Engineer: How does a nanobody grip a site that mixes opposite charges with greasy side chains? On this target, an SH3b domain-containing protein from unclassified Betaproteobacteria, one loop offers a proline, a serine and basic residues, while another puts a leucine beside an aspartate, with tryptophans nearby.

The target: MRAASLLAGLVTCALAHGAEFRTVQDNAAVLYDAPSRAAKPLAVVSRHYPLELIVNLDAWVKVRDHTGALAWVEKRLLVDRRMVMVTVPSAEVRVRPEESAAPSFVAVSGVALELVEIAPGGWLRVRHFDGAGGYLRAAQVWGG

The starting nanobody: EVQLVESGGGLVQAGGSLRLSCVASGITISNDLMAWYRQPPGNERDWVATIDSSTTMYADSVKGRFTVSRDNAKNTLYLQMNSLEPEDTATYYCWDEDDEIWGQGTLVTVSS

Predicted starting complex, target first:
Amino acid sequence: MRAASLLAGLVTCALAHGAEFRTVQDNAAVLYDAPSRAAKPLAVVSRHYPLELIVNLDAWVKVRDHTGALAWVEKRLLVDRRMVMVTVPSAEVRVRPEESAAPSFVAVSGVALELVEIAPGGWLRVRHFDGAGGYLRAAQVWGG
Amino acid sequence: EVQLVESGGGLVQAGGSLRLSCVASGITISNDLMAWYRQPPGNERDWVATIDSSTTMYADSVKGRFTVSRDNAKNTLYLQMNSLEPEDTATYYCWDEDDEIWGQGTLVTVSS
Repeated sequence: MRAASLLAGLVTCALAHGAEFRTVQDNAAVLYDAPSRAAKPLAVVSRHYPLELIVNLDAWVKVRDHTGALAWVEKRLLVDRRMVMVTVPSAEVRVRPEESAAPSFVAVSGVALELVEIAPGGWLRVRHFDGAGGYLRAAQVWGG
Repeated sequence: EVQLVESGGGLVQAGGSLRLSCVASGITISNDLMAWYRQPPGNERDWVATIDSSTTMYADSVKGRFTVSRDNAKNTLYLQMNSLEPEDTATYYCWDEDDEIWGQGTLVTVSS
């Protein structure tokens, strides 16, 4: 079967994917305006920072951050771990996926949390790297 | 010894075209991430285009007008520049990301 016509399965296979995410691993990463260490640095992002994968080259990826900004980062600095970032001023992470459940902890805007699972009803089960976990609303984060 | 040598620069009228060449010696560039940069007079060096395998990427200012390509048999990187504007006036540099080597540059002057 010719690759073109069924990758023209374009119609059939292209919808299998949602957004792909990567995470800055244990060190900070420099984001550049081009896929090169000779390019202009735009920002430095911290460990656990979630990024949406847009373009995949051999050693570089084009990514989108939570503000919608596009940049390039070295692929070797990223891992597959799923992280979400709190986008509201304050998110209560609850012991159960219920609005009435007691808070386990509160995460402020910009805090990155590991995405453990997607739960029914618009809830995400998350974990802070210090071990605390619970549930928050998907609408309160980016990368979920 | 590894070397990148650019050529093909010159004076051209606005709306014109030029093709730049970057010949590599001492290495084979066929699998390298290669790029073109340019440095306008008195300004910083700016990214123009990248080729990695068969994937190409362009700065917004040149997209649709410039095309990067390579000829593996000649170990040469090209930049085809069409619809040139005075703002394209710069010294153009070839860059090999894998070996971290710059060429010496070739001057392009676009007159109005």

Analyst: It has to pair with the polar groups while covering the nonpolar ones. Every structure and binding effect here is computed, with nothing measured. Numbering runs sequentially along each chain, without an antibody scheme, and all mutations are in the binder.

Engineer: What does Thr50Leu do in CDR2?

Analyst: It scores far below the starting design. Thr50 rests against target Pro35, and with leucine there is no reliable pose. Leucine would seem a reasonable partner for a proline ring, so that contact doesn't explain the loss.

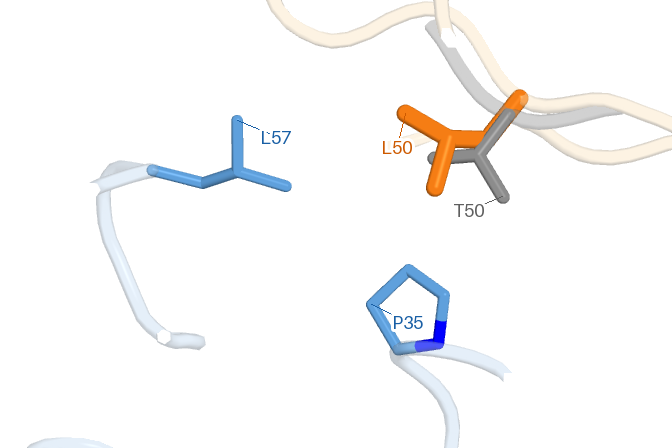
Thr50Leu near target Pro35 and Leu57, with the old side chain gray, the new one orange and target residues blue. Only one of the repeated predictions is pictured each time, with dashes for its possible hydrogen bonds; only those that persist from model to model count as bonds in the text.

Engineer: And Trp95Ser+Glu97Ser in CDR3?

Analyst: Predicted binding is greatly reduced, and no dependable complex emerges. Both original residues hydrogen-bond to target Ser36. Trp95 also covers target Ala38, while Glu97 engages the charge and backbone of target Arg37. Serines probably lack the bulk and charge for this, though neither mutation is isolated.

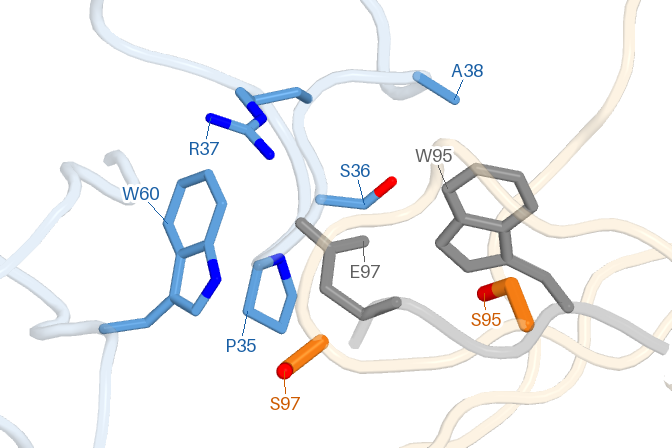
Trp95Ser+Glu97Ser beside target Ser36, Arg37 and Ala38.

Engineer: What about Asp52Asn+Glu100Thr, which removes an acid from both CDR2 and CDR3?

Analyst: That also falls far below the start, with the binder's placement uncertain. Asp52 lies against target Leu57 and Asp58 and hydrogen-bonds to the latter's backbone, while Glu100 forms a salt bridge with target Arg37. Any relief of repulsion between the aspartates apparently fails to offset what is lost.

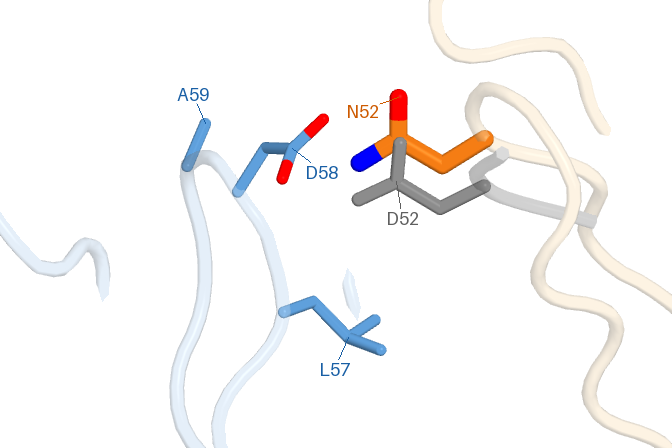
Asp52Asn near target Leu57, Asp58 and Ala59.

Engineer: How does Thr55Gln fare in CDR2?

Analyst: Predicted binding is improved, making this the best design so far. Threonine simply leans on target Leu57. Glutamine keeps that contact, and its longer reach adds hydrogen bonds to the backbone of target Asn56 and Asp58, a plausible source of the gain. Binder Tyr37 also meets target Ala39, although binder Asp52 gives up its bond to the target's Asp58 backbone.

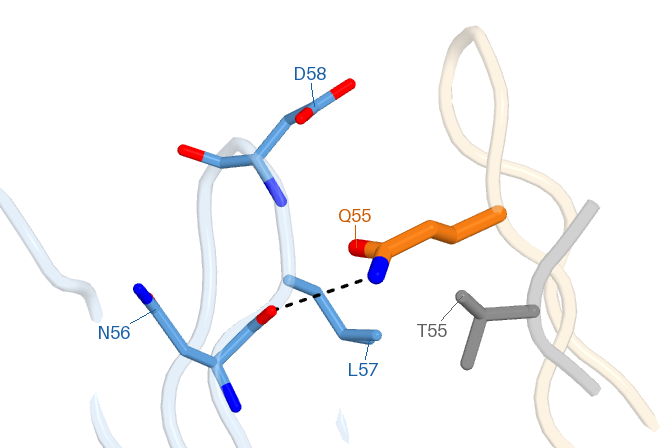
Thr55Gln alongside target Asn56, Leu57 and Asp58.

Engineer: Building on that, what happens with Asp52Gly+Gln55Ser?

Analyst: It scores below the Gln55 design. There, Asp52 hydrogen-bonds to the backbone of target Ala59. Glycine only grazes target Asp58, and serine only brushes target Asn56 and Leu57, so both positions lose their backbone bonds. Binder Ser53 gains a bond from its own backbone to target Asp58, apparently too little to compensate.

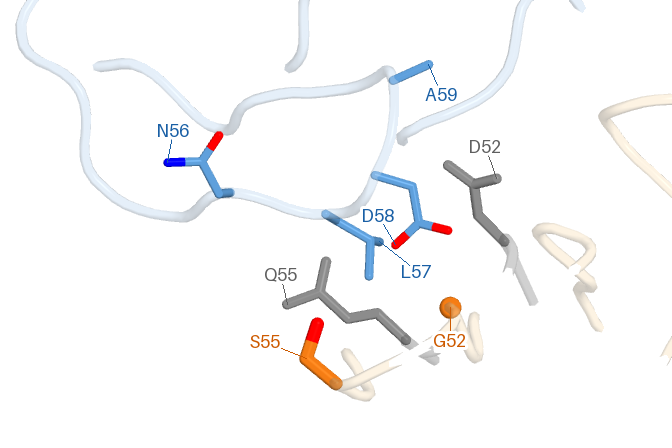
Asp52Gly+Gln55Ser by target Asn56, Leu57, Asp58 and Ala59.

Engineer: What of Glu97Met?

Analyst: Predicted binding is sharply reduced, leaving no credible pose. In the best design so far, Glu97 hydrogen-bonds to target Ser36, Trp60 and the Arg37 backbone, and pairs with that arginine's charge. Methionine has similar length but no carboxylate, suggesting that filling the space is not enough.

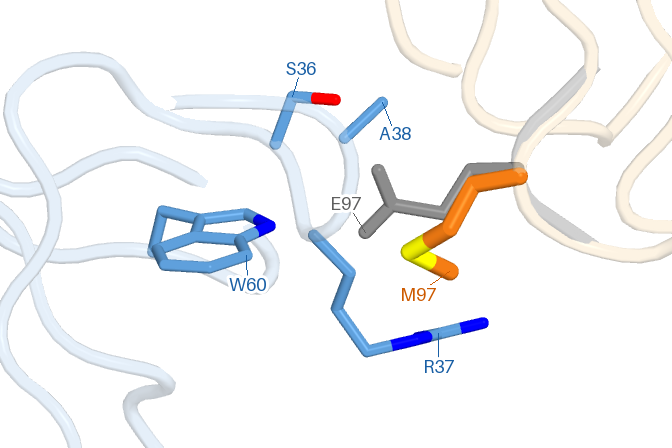
Glu97Met laid onto the earlier pose, near target Ser36, Arg37 and Trp60.

Engineer: And Asp52Ser alone?

Analyst: It lands far below the best design so far, without a trustworthy pose. Serine removes the like charge near target Asp58, but may be too short or too weak a partner to reproduce aspartate's bond to the target's Ala59 backbone. An acid near another acid can still be useful.

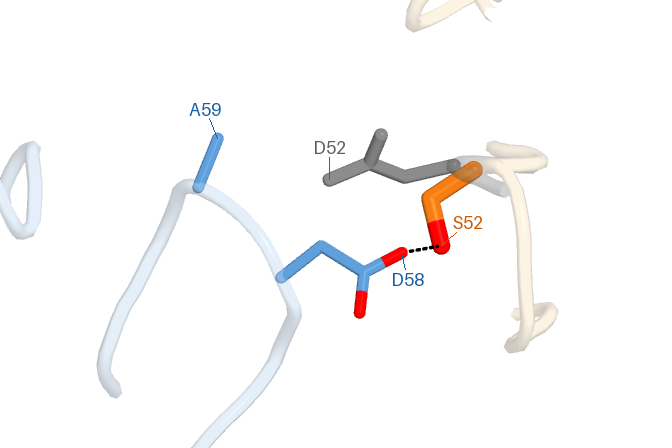
Asp52Ser next to target Asp58 and Ala59.

Engineer: How about Leu33Phe+Glu97Asp, in CDR1 and CDR3?

Analyst: Predicted binding is reduced. Leu33 hardly reaches target Pro35 and Trp60, whereas phenylalanine presses against target Ala59 and Trp60. Asp97 keeps the bonds to target Ser36 and the Arg37 backbone, but loses the salt bridge and the Trp60 bond. Either mutation could be responsible, and the extra aromatic contact brings no net gain.

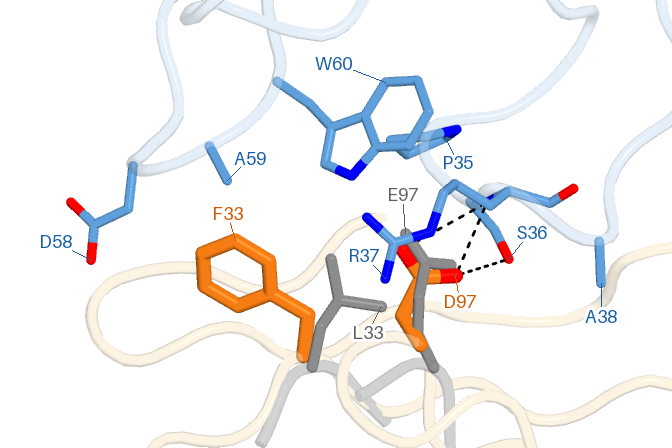
Leu33Phe+Glu97Asp among target Ser36, Arg37, Ala59 and Trp60.

Engineer: What comes of Thr50Tyr+Ser53Asp, both in CDR2?

Analyst: This variant scores far below the Gln55 design and has no convincing pose. Thr50 touches target Pro35 and bonds to its backbone, while Ser53 hydrogen-bonds to target Asp58. Aspartate at 53 would set acid against acid, but this pair alone can't separate that from the tyrosine's effect.

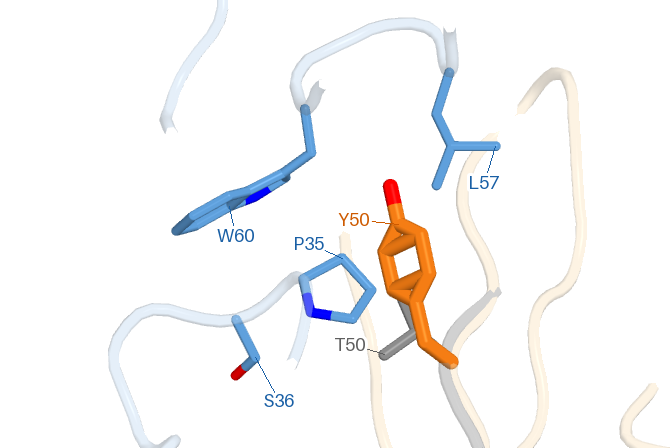
Thr50Tyr laid onto the earlier pose, near target Pro35, Leu57 and Trp60.

Engineer: And Thr50Tyr+Gln55Ser?

Analyst: It scores above the Gln55 design and becomes the best design so far. Tyr50 gives up threonine's backbone bond but spans target Pro35 and Leu57. Ser55 loses glutamine's bonds and only skims that leucine. Meanwhile binder Asp52, Ser53 and Ser54 gain hydrogen bonds with target Asp58. The ring may cover the nonpolar surface while the smaller residue lets CDR2 settle, though the credit belongs to the pair.

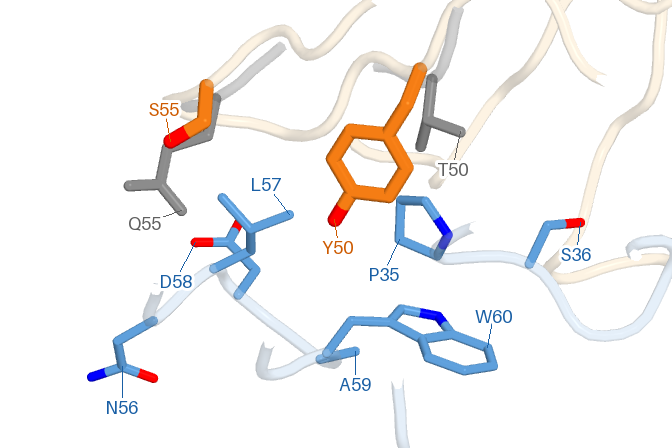
Thr50Tyr+Gln55Ser facing target Pro35, Leu57 and Asp58.

Engineer: With those carried forward, what does Ser53Asp do by itself?

Analyst: Predicted binding is heavily reduced, and the pose becomes unreliable. Ser53 bonds to target Asp58 through both side chain and backbone. Replacing its hydroxyl donor with a carboxylate probably turns attraction into repulsion, which could also account for the earlier Thr50Tyr+Ser53Asp result.

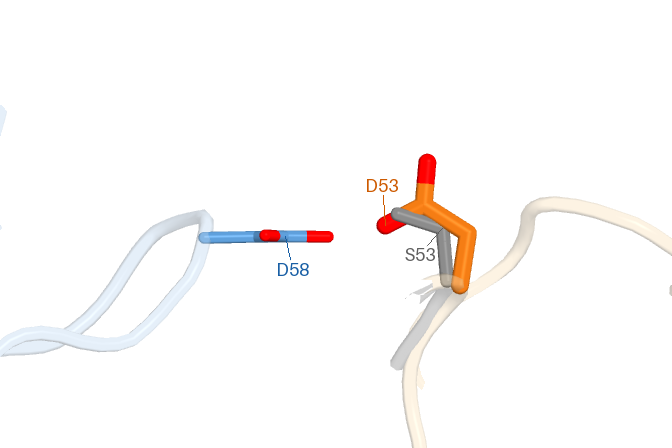
Ser53Asp laid onto the earlier pose, beside target Asp58.

Engineer: What about Leu33Phe+Ser53Arg?

Analyst: It comes in far below the best design so far. Phe33 lies against target Asp58 and Ala59, where leucine made only glancing contact with target Ala59 and Trp60. Arg53 finds no lasting partner, so serine's bonds disappear despite the complementary charge. Position 53 may need a small donor, but phenylalanine could share the blame.

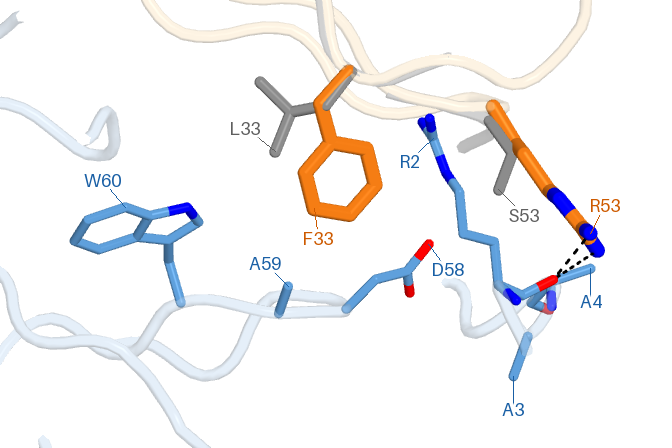
Leu33Phe+Ser53Arg with the old binder laid onto the new pose, near target Asp58, Ala59 and Trp60.

Engineer: And Leu33Arg+Tyr50Asp?

Analyst: Predicted binding is much reduced, with no well-defined complex. Aspartate replaces the ring covering target Pro35 and Leu57, and arginine replaces a leucine at the edge of target Ala59 and Trp60. Charges likely suit these nonpolar surroundings poorly, though their separate costs are unknown.

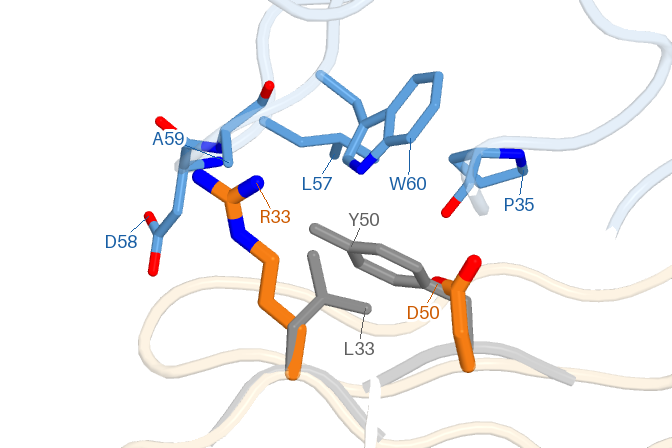
Leu33Arg+Tyr50Asp laid onto the earlier pose, around target Pro35, Leu57, Ala59 and Trp60.

Engineer: How does Asp52Gly do alone?

Analyst: It scores far below the best design so far. Asp52 sits against target Asp58 and bonds to its backbone. Glycine keeps no stable contact, and the binder adopts another pose. Together with the serine result, this suggests that aspartate helps hold CDR2 in place.

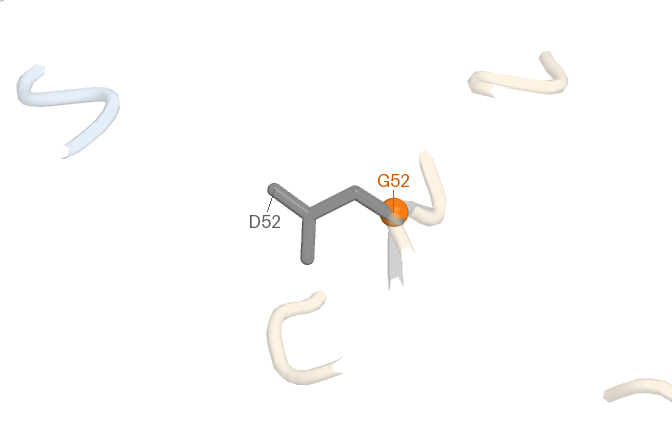
Asp52Gly with the old binder laid onto the new pose, and no target residue close enough to draw.

Engineer: What is the effect of Leu33Val+Glu97Asp?

Analyst: Predicted binding is improved, and this becomes the best design so far. Valine, like leucine, only grazes target Ala59 and Trp60. Asp97 keeps glutamate's contacts with target Ser36 and Arg37, this time including the salt bridge. Binder Tyr50 now reaches target Trp60 and binder Asp52 bonds to the target's Ala59 backbone, while binder Ser53's backbone and Ser54 lose bonds to target Asp58. The shorter side chains may allow a closer fit, but neither is isolated.

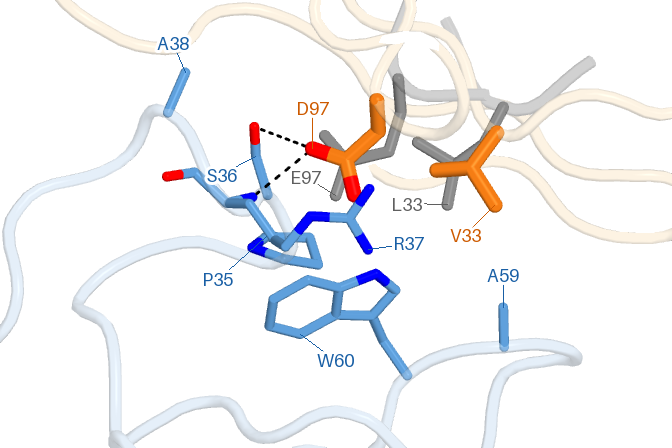
Leu33Val+Glu97Asp near target Ser36, Arg37, Ala59 and Trp60.

Engineer: From there, what does Ser55Gly+Glu100Gly give?

Analyst: A large drop in predicted binding. Ser55 now rests on target Leu57, and Glu100 forms its salt bridge with target Arg37. Neither glycine holds a contact, the pose shifts, and binder Asp52 loses its bond to the target's Ala59 backbone. Lost contacts and looser loops could both contribute.

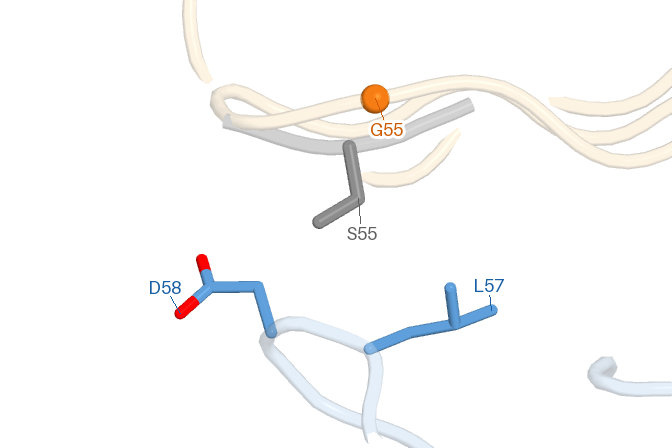
Ser55Gly beside target Leu57 and Asp58.

Engineer: Which design is best overall?

Analyst: The one carrying Leu33Val+Thr50Tyr+Thr55Ser+Glu97Asp relative to the start. It scores far above the starting design, although its predicted interface is only moderately certain.

Its sequence: EVQLVESGGGLVQAGGSLRLSCVASGITISNDVMAWYRQPPGNERDWVAYIDSSSTMYADSVKGRFTVSRDNAKNTLYLQMNSLEPEDTATYYCWDDDDEIWGQGTLVTVSS

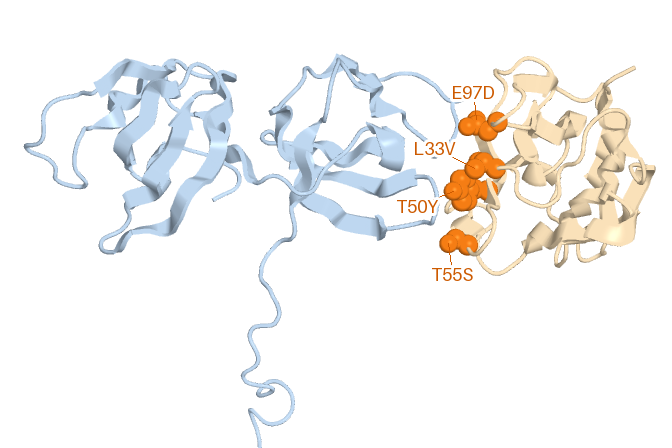
The whole final complex, with the target pale blue, the binder pale orange and side chains that differ from the start as orange spheres.

Engineer: So what does this target want from a binder?

Analyst: At target Ser36 and Arg37, the predictions favor an acid at binder position 97, supported by Trp95 and Glu100, though those two are only changed in pairs. The binder's framework surrounds that loop, with Tyr37 and Trp102 at target Ala38, Trp47 at target Ala34 and Pro35, and Glu44 pairing with target Lys40. These residues are never varied, nor is binder Met57, which meets target Leu57 and Trp72.

Across target Pro35, Leu57 and Trp60, the predictions favor tyrosine at binder position 50, accompanied by serine at 55 and a small nonpolar residue at 33. At target Asp58 and Ala59, they favor binder Asp52 for backbone bonding and Ser53 as a small donor. They argue against leucine at 50, serine or glycine at 52, an acid at 53 and methionine at 97. Less certainly, since the evidence comes from paired mutations, they disfavor bulk at 33 or 53, charge at 33 or 50, and glycine at 55 or 100.